# Substitutions in a minibinder against enoyl-CoA hydratase

The target is a bacterial enoyl-CoA hydratase.

Target sequence: MSEHVKIERKDGLLAIRLARPERRNAITVAMYAALADAIEDASDDPQVRVITLAGEGEDFTAGNDLGDFLQAMPDPGSGEDISVWRLLRALARNPVPLVAAVHGNAVGIGTTMLFHCDFVLAEEGCRMVMPFVDLGLVPEAASSLIMPRLSGRRRAARHILLGDPFGPSDALEMGVASHVVPKGQLRAACDTLVGRLLAKPPESLRQTQALLRREATAEILERMELENSHFAARLQSDEVKQAIAAFFAARAKA

Starting binder sequence: SLRRRLARELNDAVDELEDSPSPGVRERAAERALKAFLQAIENGFDDVLSALARAFISFREFVR

The predicted pose of the binder on its target:
Amino acid sequence: MSEHVKIERKDGLLAIRLARPERRNAITVAMYAALADAIEDASDDPQVRVITLAGEGEDFTAGNDLGDFLQAMPDPGSGEDISVWRLLRALARNPVPLVAAVHGNAVGIGTTMLFHCDFVLAEEGCRMVMPFVDLGLVPEAASSLIMPRLSGRRRAARHILLGDPFGPSDALEMGVASHVVPKGQLRAACDTLVGRLLAKPPESLRQTQALLRREATAEILERMELENSHFAARLQSDEVKQAIAAFFAARAKA
Amino acid sequence: SLRRRLARELNDAVDELEDSPSPGVRERAAERALKAFLQAIENGFDDVLSALARAFISFREFVR
Repeated sequence: MSEHVKIERKDGLLAIRLARPERRNAITVAMYAALADAIEDASDDPQVRVITLAGEGEDFTAGNDLGDFLQAMPDPGSGEDISVWRLLRALARNPVPLVAAVHGNAVGIGTTMLFHCDFVLAEEGCRMVMPFVDLGLVPEAASSLIMPRLSGRRRAARHILLGDPFGPSDALEMGVASHVVPKGQLRAACDTLVGRLLAKPPESLRQTQALLRREATAEILERMELENSHFAARLQSDEVKQAIAAFFAARAKA
Repeated sequence: SLRRRLARELNDAVDELEDSPSPGVRERAAERALKAFLQAIENGFDDVLSALARAFISFREFVR
């Protein structure tokens, strides 16, 4: 278990906090593994009725960590599962109501993982962004399937093709967020929602959540595989090489 | 192995690039990171490239 993923169990709630605020909750391999463990274990535990996901500090998550390459590298042919993909599959298969409480920045996978949550509370001032195409890449987490279904094709195009960031009001209107919450009230709003969920008949709630996802799970997993194959091809492209080289050059000057 | 050495070099260089207040230190870190990245491309280390590209999305947004 990663020291940067804090887990608390209380009265049917599994509360997960990203606790690496000094790095804006950038997610390491160990953190991905801890998140995947928590979601998978909750799937097998009938006493877990609601899962929450939140970040400590100023941001929800800056996305994937830059400084953890050594742990990201299972040997070729080892058969070990890559922790980020393990987490994404666990999210797609998750039968337990999942609530994300989002404040500050949610970048890349920080936004695309929200598409797998049953509720997203977006605090005033938060910023969501998926700049995959700007970097010569393609989207992840089946966002290329899910977002057009939630938001319509044109709104998905704006935020996926152009990479335009969006805030809580737009997230609500697009169906990416279920609630918009005034600044400073995120924890209280999350506690209220959790209380309402825990007051429901637990087996009926779990089965109803599963019905909401049933036809989509296989399709989502298939889209993730398709996205991953395109993503792998993009890594060899001149566009990605040029984007990363330009980034390192510009960062050196800043 | 070469793959692990490149991953370690990327770790060290990115840490300096993110953490150092010194422009000279950041410049040398950026050069090392670019060199390691280009070697990973040359050797087809797709896992190193994937990790960098996913992290690059995050890193770029906080320097705009």

All structures and outcomes here are computed predictions, and none has been measured in an experiment.

## 1. I57Q and F59A

The first mutant alters two residues in the binder's third helix. I57 lies against target P131, F132, L135 and L137, and F59 against target L66, F247 and R251.

Together, I57Q and F59A are expected to leave affinity essentially intact. The glutamine keeps target F132 and L135, and the alanine only F247. New contacts elsewhere, including binder V14 with target F248, may offset the lost packing. The starting design stays in place.

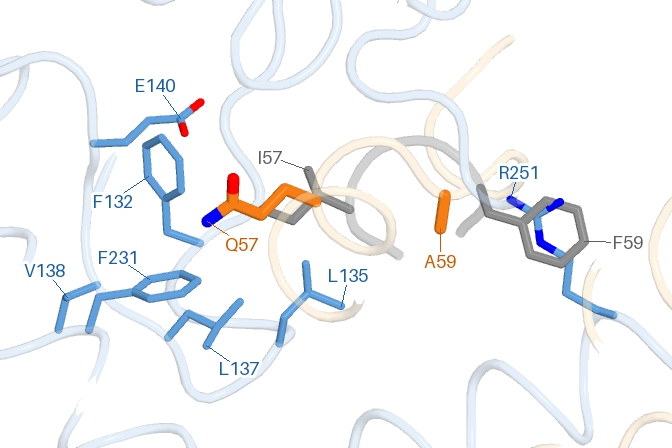
I57Q and F59A, with old side chains in gray, new ones in orange, and target residues including F132, L135 and R251 in blue. Throughout, dashed lines are the polar contacts of just the one model drawn; a bond that most other predictions lack is treated as absent in the text.

## 2. L52G

Binder L52, in helix 3, rests on target F69. L52G removes its side chain.

The thing to know about L52G is that it leaves the predicted interaction about as strong as before. Glycine only grazes target L66 and F69, so the leucine's packing seems to contribute little in this design. The substitution is not kept.

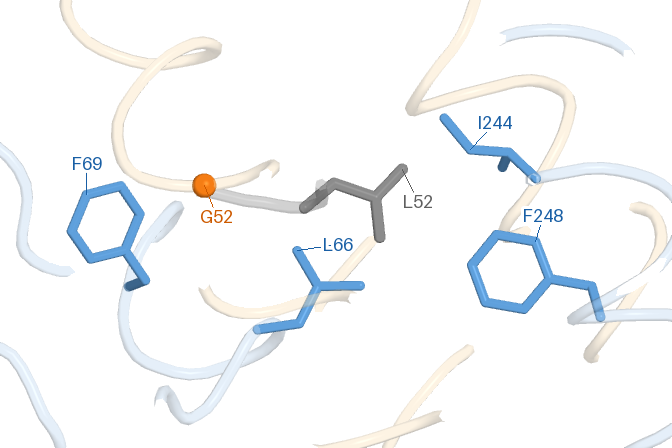
L52G beside target L66, F69, I244 and F248.

## 3. R54K

In helix 3, binder R54 touches target N64 and F231 and forms a salt bridge with E140.

R54K likely makes the modelled binder neither tighter nor looser. Lysine loses the salt bridge but lies against target W85, E140 and F231 and makes a backbone hydrogen bond to N64, which may be an even trade. Arginine stays.

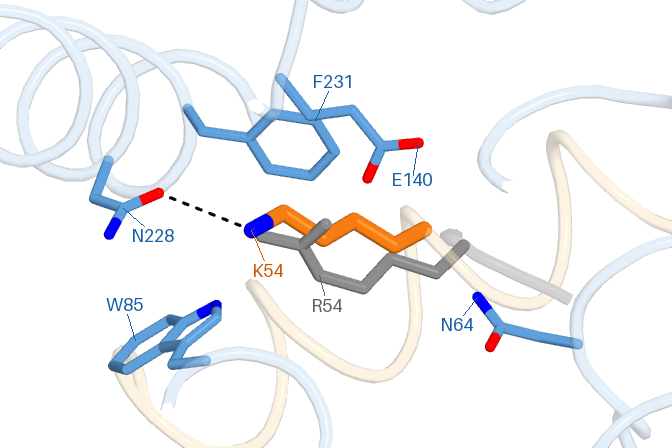
R54K among target N64, W85, E140 and F231.

## 4. I41R and F59Y

Binder I41, in helix 2, contacts target K241, while binder F59, in helix 3, meets target L66, F247 and R251.

Predicted affinity for the I41R, F59Y mutant goes up. Arginine still contacts target K241, packs against Q236 and hydrogen bonds to the backbone of Q236 and S237. Tyrosine retains the old ring's partners and adds a hydrogen bond to target R251. A long hydrogen bond donor plausibly suits the polar patch around target Q236 better than isoleucine, though the two effects cannot be separated. Both substitutions are carried forward.

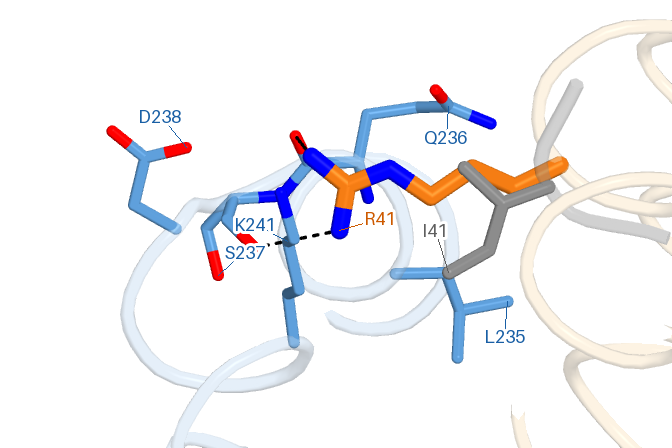
I41R beside target Q236, S237, D238 and K241.

## 5. E18M and A55F

Binder E18, in helix 1, touches target L66 and forms a salt bridge with R251. Binder A55, in helix 3, also touches target L66.

E18M and A55F together are expected to raise affinity greatly. Methionine lies along target F247 and R251, with a backbone hydrogen bond to the latter, and phenylalanine covers target D65 and L66. Binder L17 and R26 also gain hydrogen bonds to target R251. Added nonpolar packing and hydrogen bonding probably outweigh the lost salt bridge, although neither substitution can be credited alone. This becomes the best design so far.

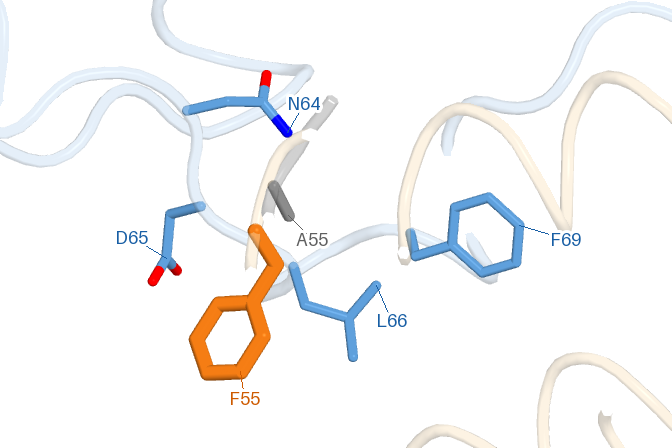
A55F beside target N64, D65, L66 and F69.

## 6. L49F

Binder L49, in helix 3, sits against target L235. L49F puts an aromatic ring there.

The thing to know about L49F is that it sharply weakens the predicted interaction. The ring still meets target L235, while binder R41 loses a backbone hydrogen bond to target Q236. The site may be too tight for phenylalanine, but these small contact changes do not fully explain so large a drop. Leucine stays.

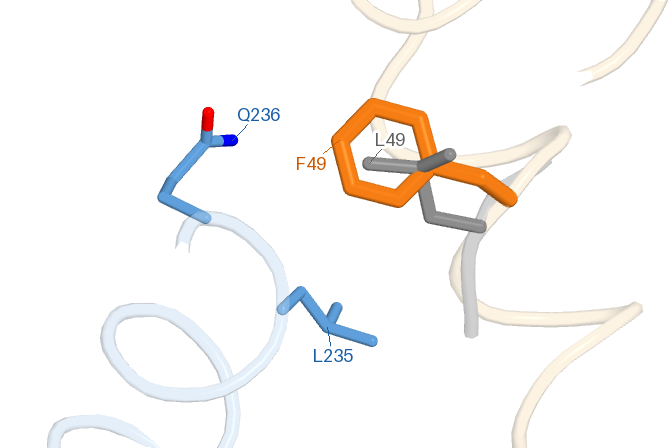
L49F next to target L235 and Q236.

## 7. R41H and F62V

Binder R41, in helix 2, hydrogen bonds to target Q236 and S237, touches K241 and pairs with the charge of D238. Binder F62, in helix 3, spans target R24, A62, N105 and V107.

R41H with F62V is predicted to give a looser binder than the best design so far. Histidine hydrogen bonds to the backbone of target L235 and Q236 but lacks the salt bridge, and valine reaches only target R24 and A62. Binder R60 also loses its salt bridge with target D134. Either shorter side chain could be responsible, and neither is kept.

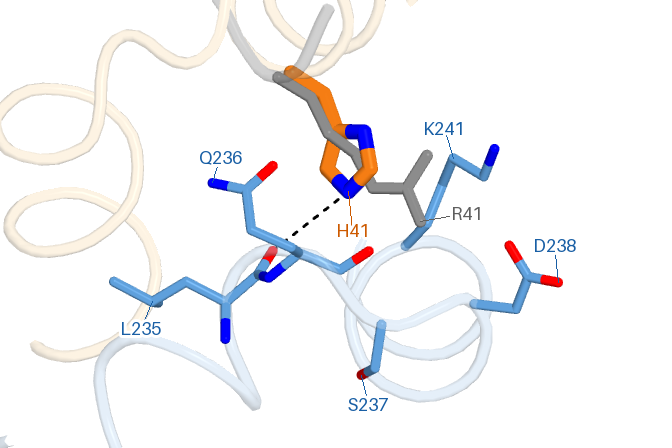
R41H near target L235, Q236, D238 and K241.

## 8. F56M

Binder F56, in helix 3, faces the hydrophobic target residues I244, F247 and F248.

Predicted affinity for the F56M mutant stays about the same. Methionine keeps target I244 and F247 and exchanges F248 for L135, suggesting that this site does not require a ring. The substitution is not carried forward.

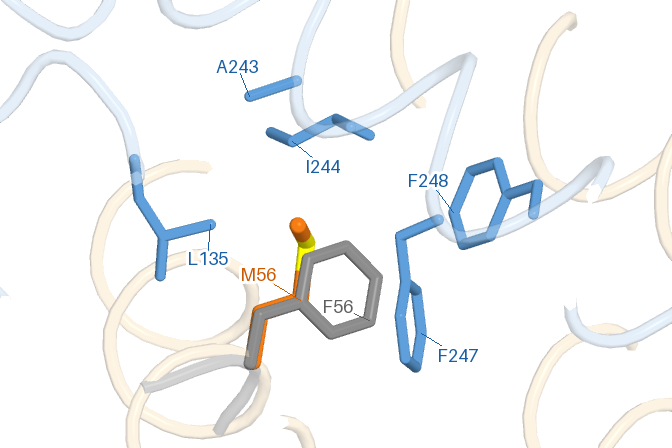
F56M among target L135, I244, F247 and F248.

## 9. R64D

R64, the binder's last residue, lies beyond helix 3 and makes no lasting contact with the target. R64D reverses its charge.

The substitution is expected to leave affinity intact. Aspartate finds no stable partner either, which probably explains why the charge matters little. Arginine stays.

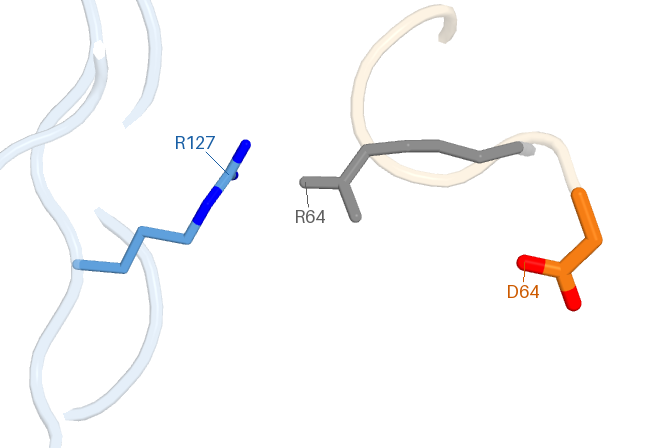
R64D shown with target R127.

## 10. R54S and Y59I

In helix 3, binder R54 contacts target N64 and F231 and bridges to E140, while binder Y59 leans on target F247.

The thing to know about R54S with Y59I is that the predicted strength of the interaction hardly moves. Serine retains only target N64, and isoleucine still meets F247. As with R54K, the salt bridge to target E140 appears dispensable. Neither substitution is kept.

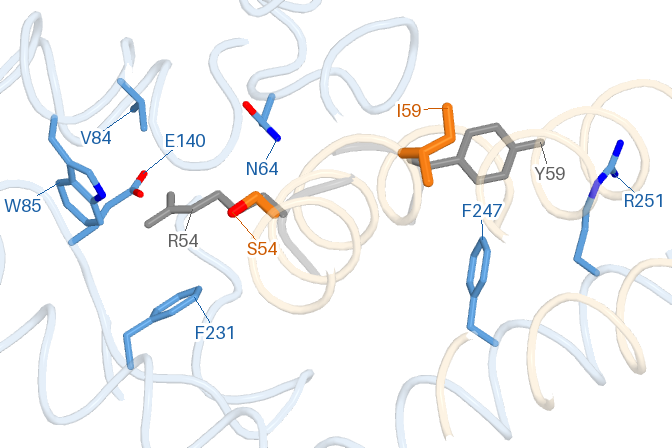
R54S and Y59I with target N64, E140, F231 and F247.

## 11. F56V

F56V places a small, branched side chain in helix 3, where binder F56 contacts target I244, F247 and F248.

F56V likely makes the modelled binder tighter than the best design so far. Valine touches target L135, I244 and F247. Binder A51 gains a backbone hydrogen bond to target N64, though binder R60 loses its salt bridge with target D134. Methionine reaches the same three partners without benefit, so the contacts alone do not explain the gain; valine's compactness may let the helix settle better. F56V is carried forward.

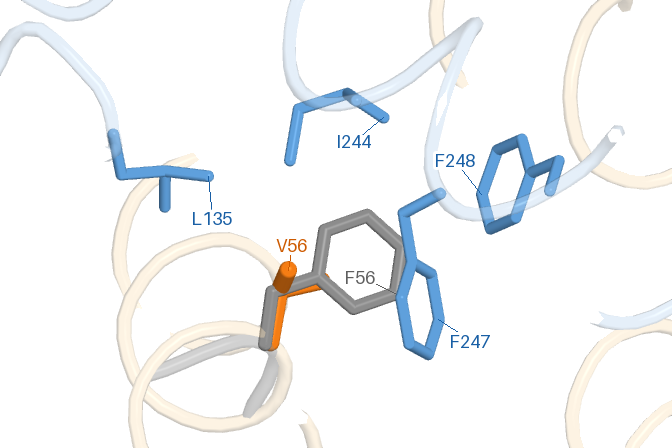
F56V among target L135, I244, F247 and F248.

## 12. Y59A

Binder Y59, in helix 3, now lies against target F247 and R251. Y59A trims it to a methyl group.

Predicted affinity for this mutant goes up. Alanine keeps only target F247, but in helix 1, binder N11 gains contacts with target L66 and G67, and binder D19 forms a salt bridge with target R23. Less bulk may allow a small repositioning. The benefit could depend on context, since alanine here brings no gain alongside I57Q in the first mutant. Y59A joins the best design so far.

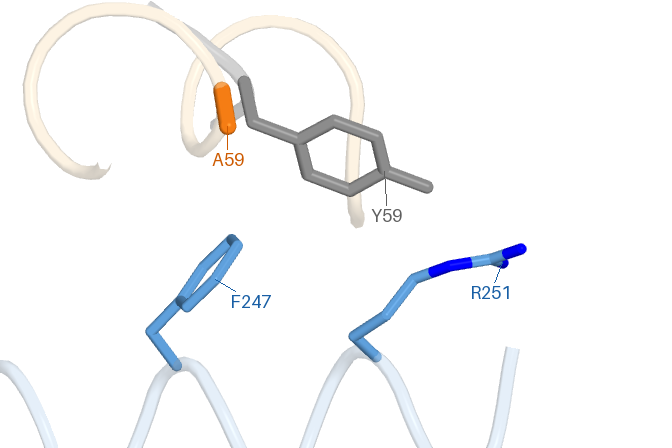
Y59A beside target F247 and R251.

## 13. L17D and S50M

Binder L17, in helix 1, nestles against target F248, R251 and A252, with a backbone hydrogen bond to R251. Binder S50, in helix 3, only brushes target F231 and L235.

L17D and S50M together are expected to lower affinity greatly. Aspartate gains a salt bridge with target R251 but gives up F248 and A252, and binder M18 loses target F247. The new methionine reaches target W85, F231 and L235. Putting a charge on a hydrophobic patch is a plausible cause, though crowding by methionine cannot be excluded. Both are dropped.

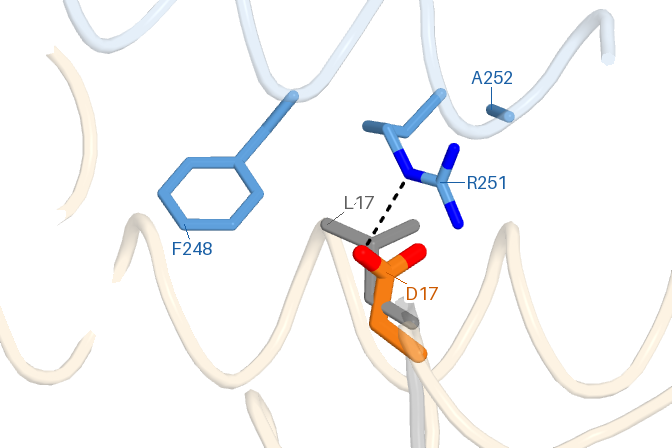
L17D beside target F248, R251 and A252.

## 14. L49V and L52I

In helix 3, binder L49 touches target L235, and binder L52 now contacts target I244 and F248.

The thing to know about L49V with L52I is that it leaves predicted binding much as it is. Valine keeps target L235, and isoleucine keeps F248. Set beside L49F, this suggests that binder position 49 accepts a smaller aliphatic side chain more readily than a ring. Both leucines stay.

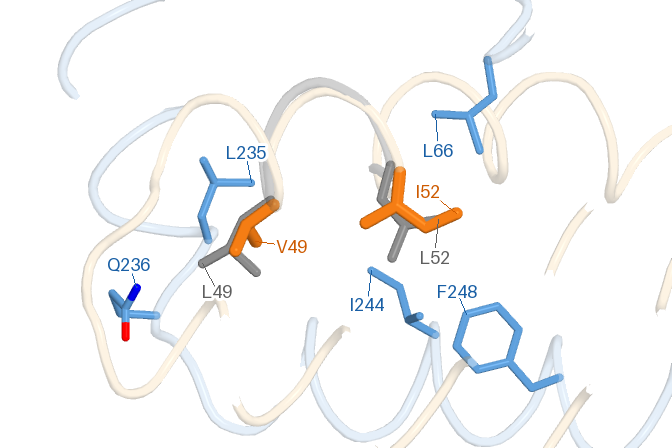
L49V and L52I with target L235, I244 and F248.

## 15. F55N

Binder F55, in helix 3, covers target D65, L66 and F247. F55N replaces the ring with a small amide.

The modelled binder is likely neither tighter nor looser. Asparagine keeps target D65 and L66 and hydrogen bonds to the L66 backbone, perhaps compensating for the lost ring packing. Phenylalanine stays.

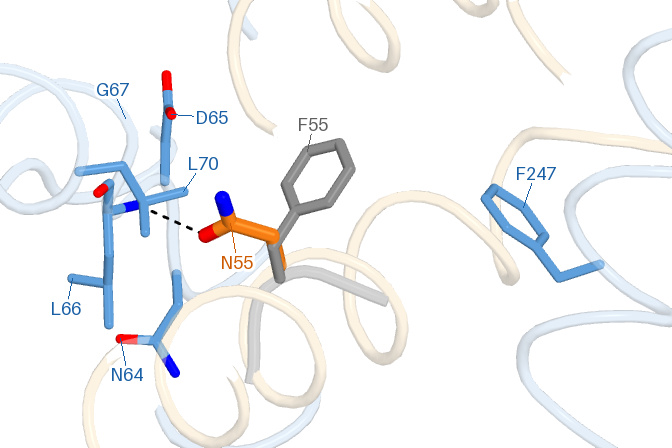
F55N near target D65, L66 and F247.

## 16. R26P

Binder R26, in helix 2, hydrogen bonds to the backbone of target R251, A252 and A254, despite lying near the positive charge of R251.

Predicted affinity for the R26P mutant goes down. Proline has no persistent target contact, and binder N11, L17 and R60 each lose a polar interaction. Proline cannot donate hydrogen bonds, so it probably releases the target's C-terminal end, and it may also disturb the binder's helix. Arginine stays.

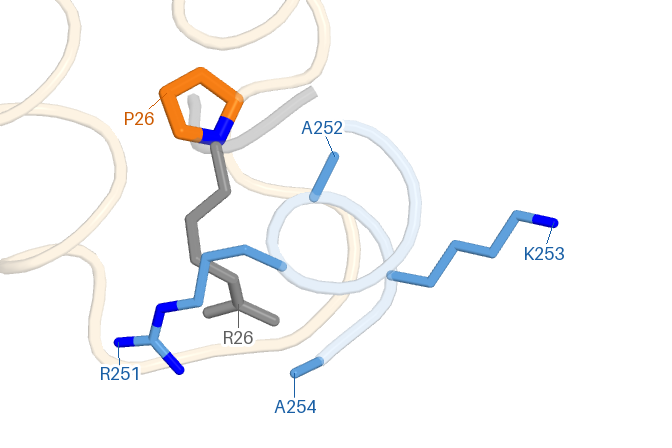
R26P beside target R251, A252, K253 and A254.

## What this target wants from a binder

The best design overall is mutant 12, which differs from the start by E18M, I41R, A55F, F56V and F59A and is predicted to bind far better.

Final sequence: SLRRRLARELNDAVDELMDSPSPGVRERAAERALKAFLQARENGFDDVLSALARFVISAREFVR

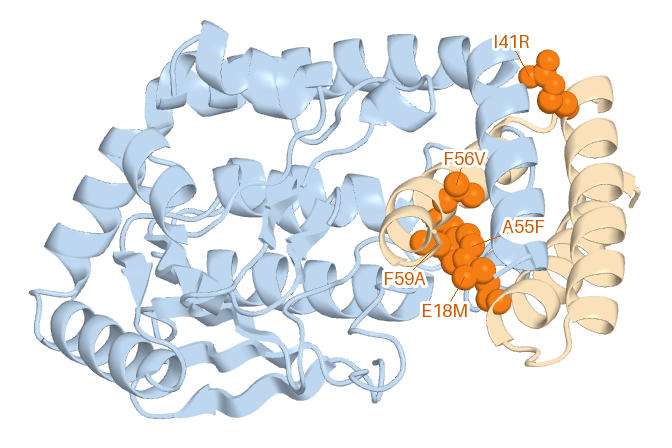
The final complex, with the target in pale blue, the binder in pale orange and side chains that differ from the start as orange spheres.

The predictions favor nonpolar side chains at binder positions 17 and 18, against target F247, F248 and R251. They also favor arginine at binder positions 26 and 41, where it donates hydrogen bonds to the target's backbone. Along binder helix 3, they favor a modest aliphatic residue at 49, compact valine and alanine at 56 and 59, and phenylalanine at 62. Position 55 accepts either phenylalanine or hydrogen bonding asparagine. The evidence for positions 17, 18, 41 and 62 comes from paired substitutions and is less certain.

Binder positions 52, 54 and 64 tolerate the changes tried. The predictions argue against phenylalanine at 49, proline at 26, aspartate at 17 combined with methionine at 50, and shortening the side chains at 41 and 62 together.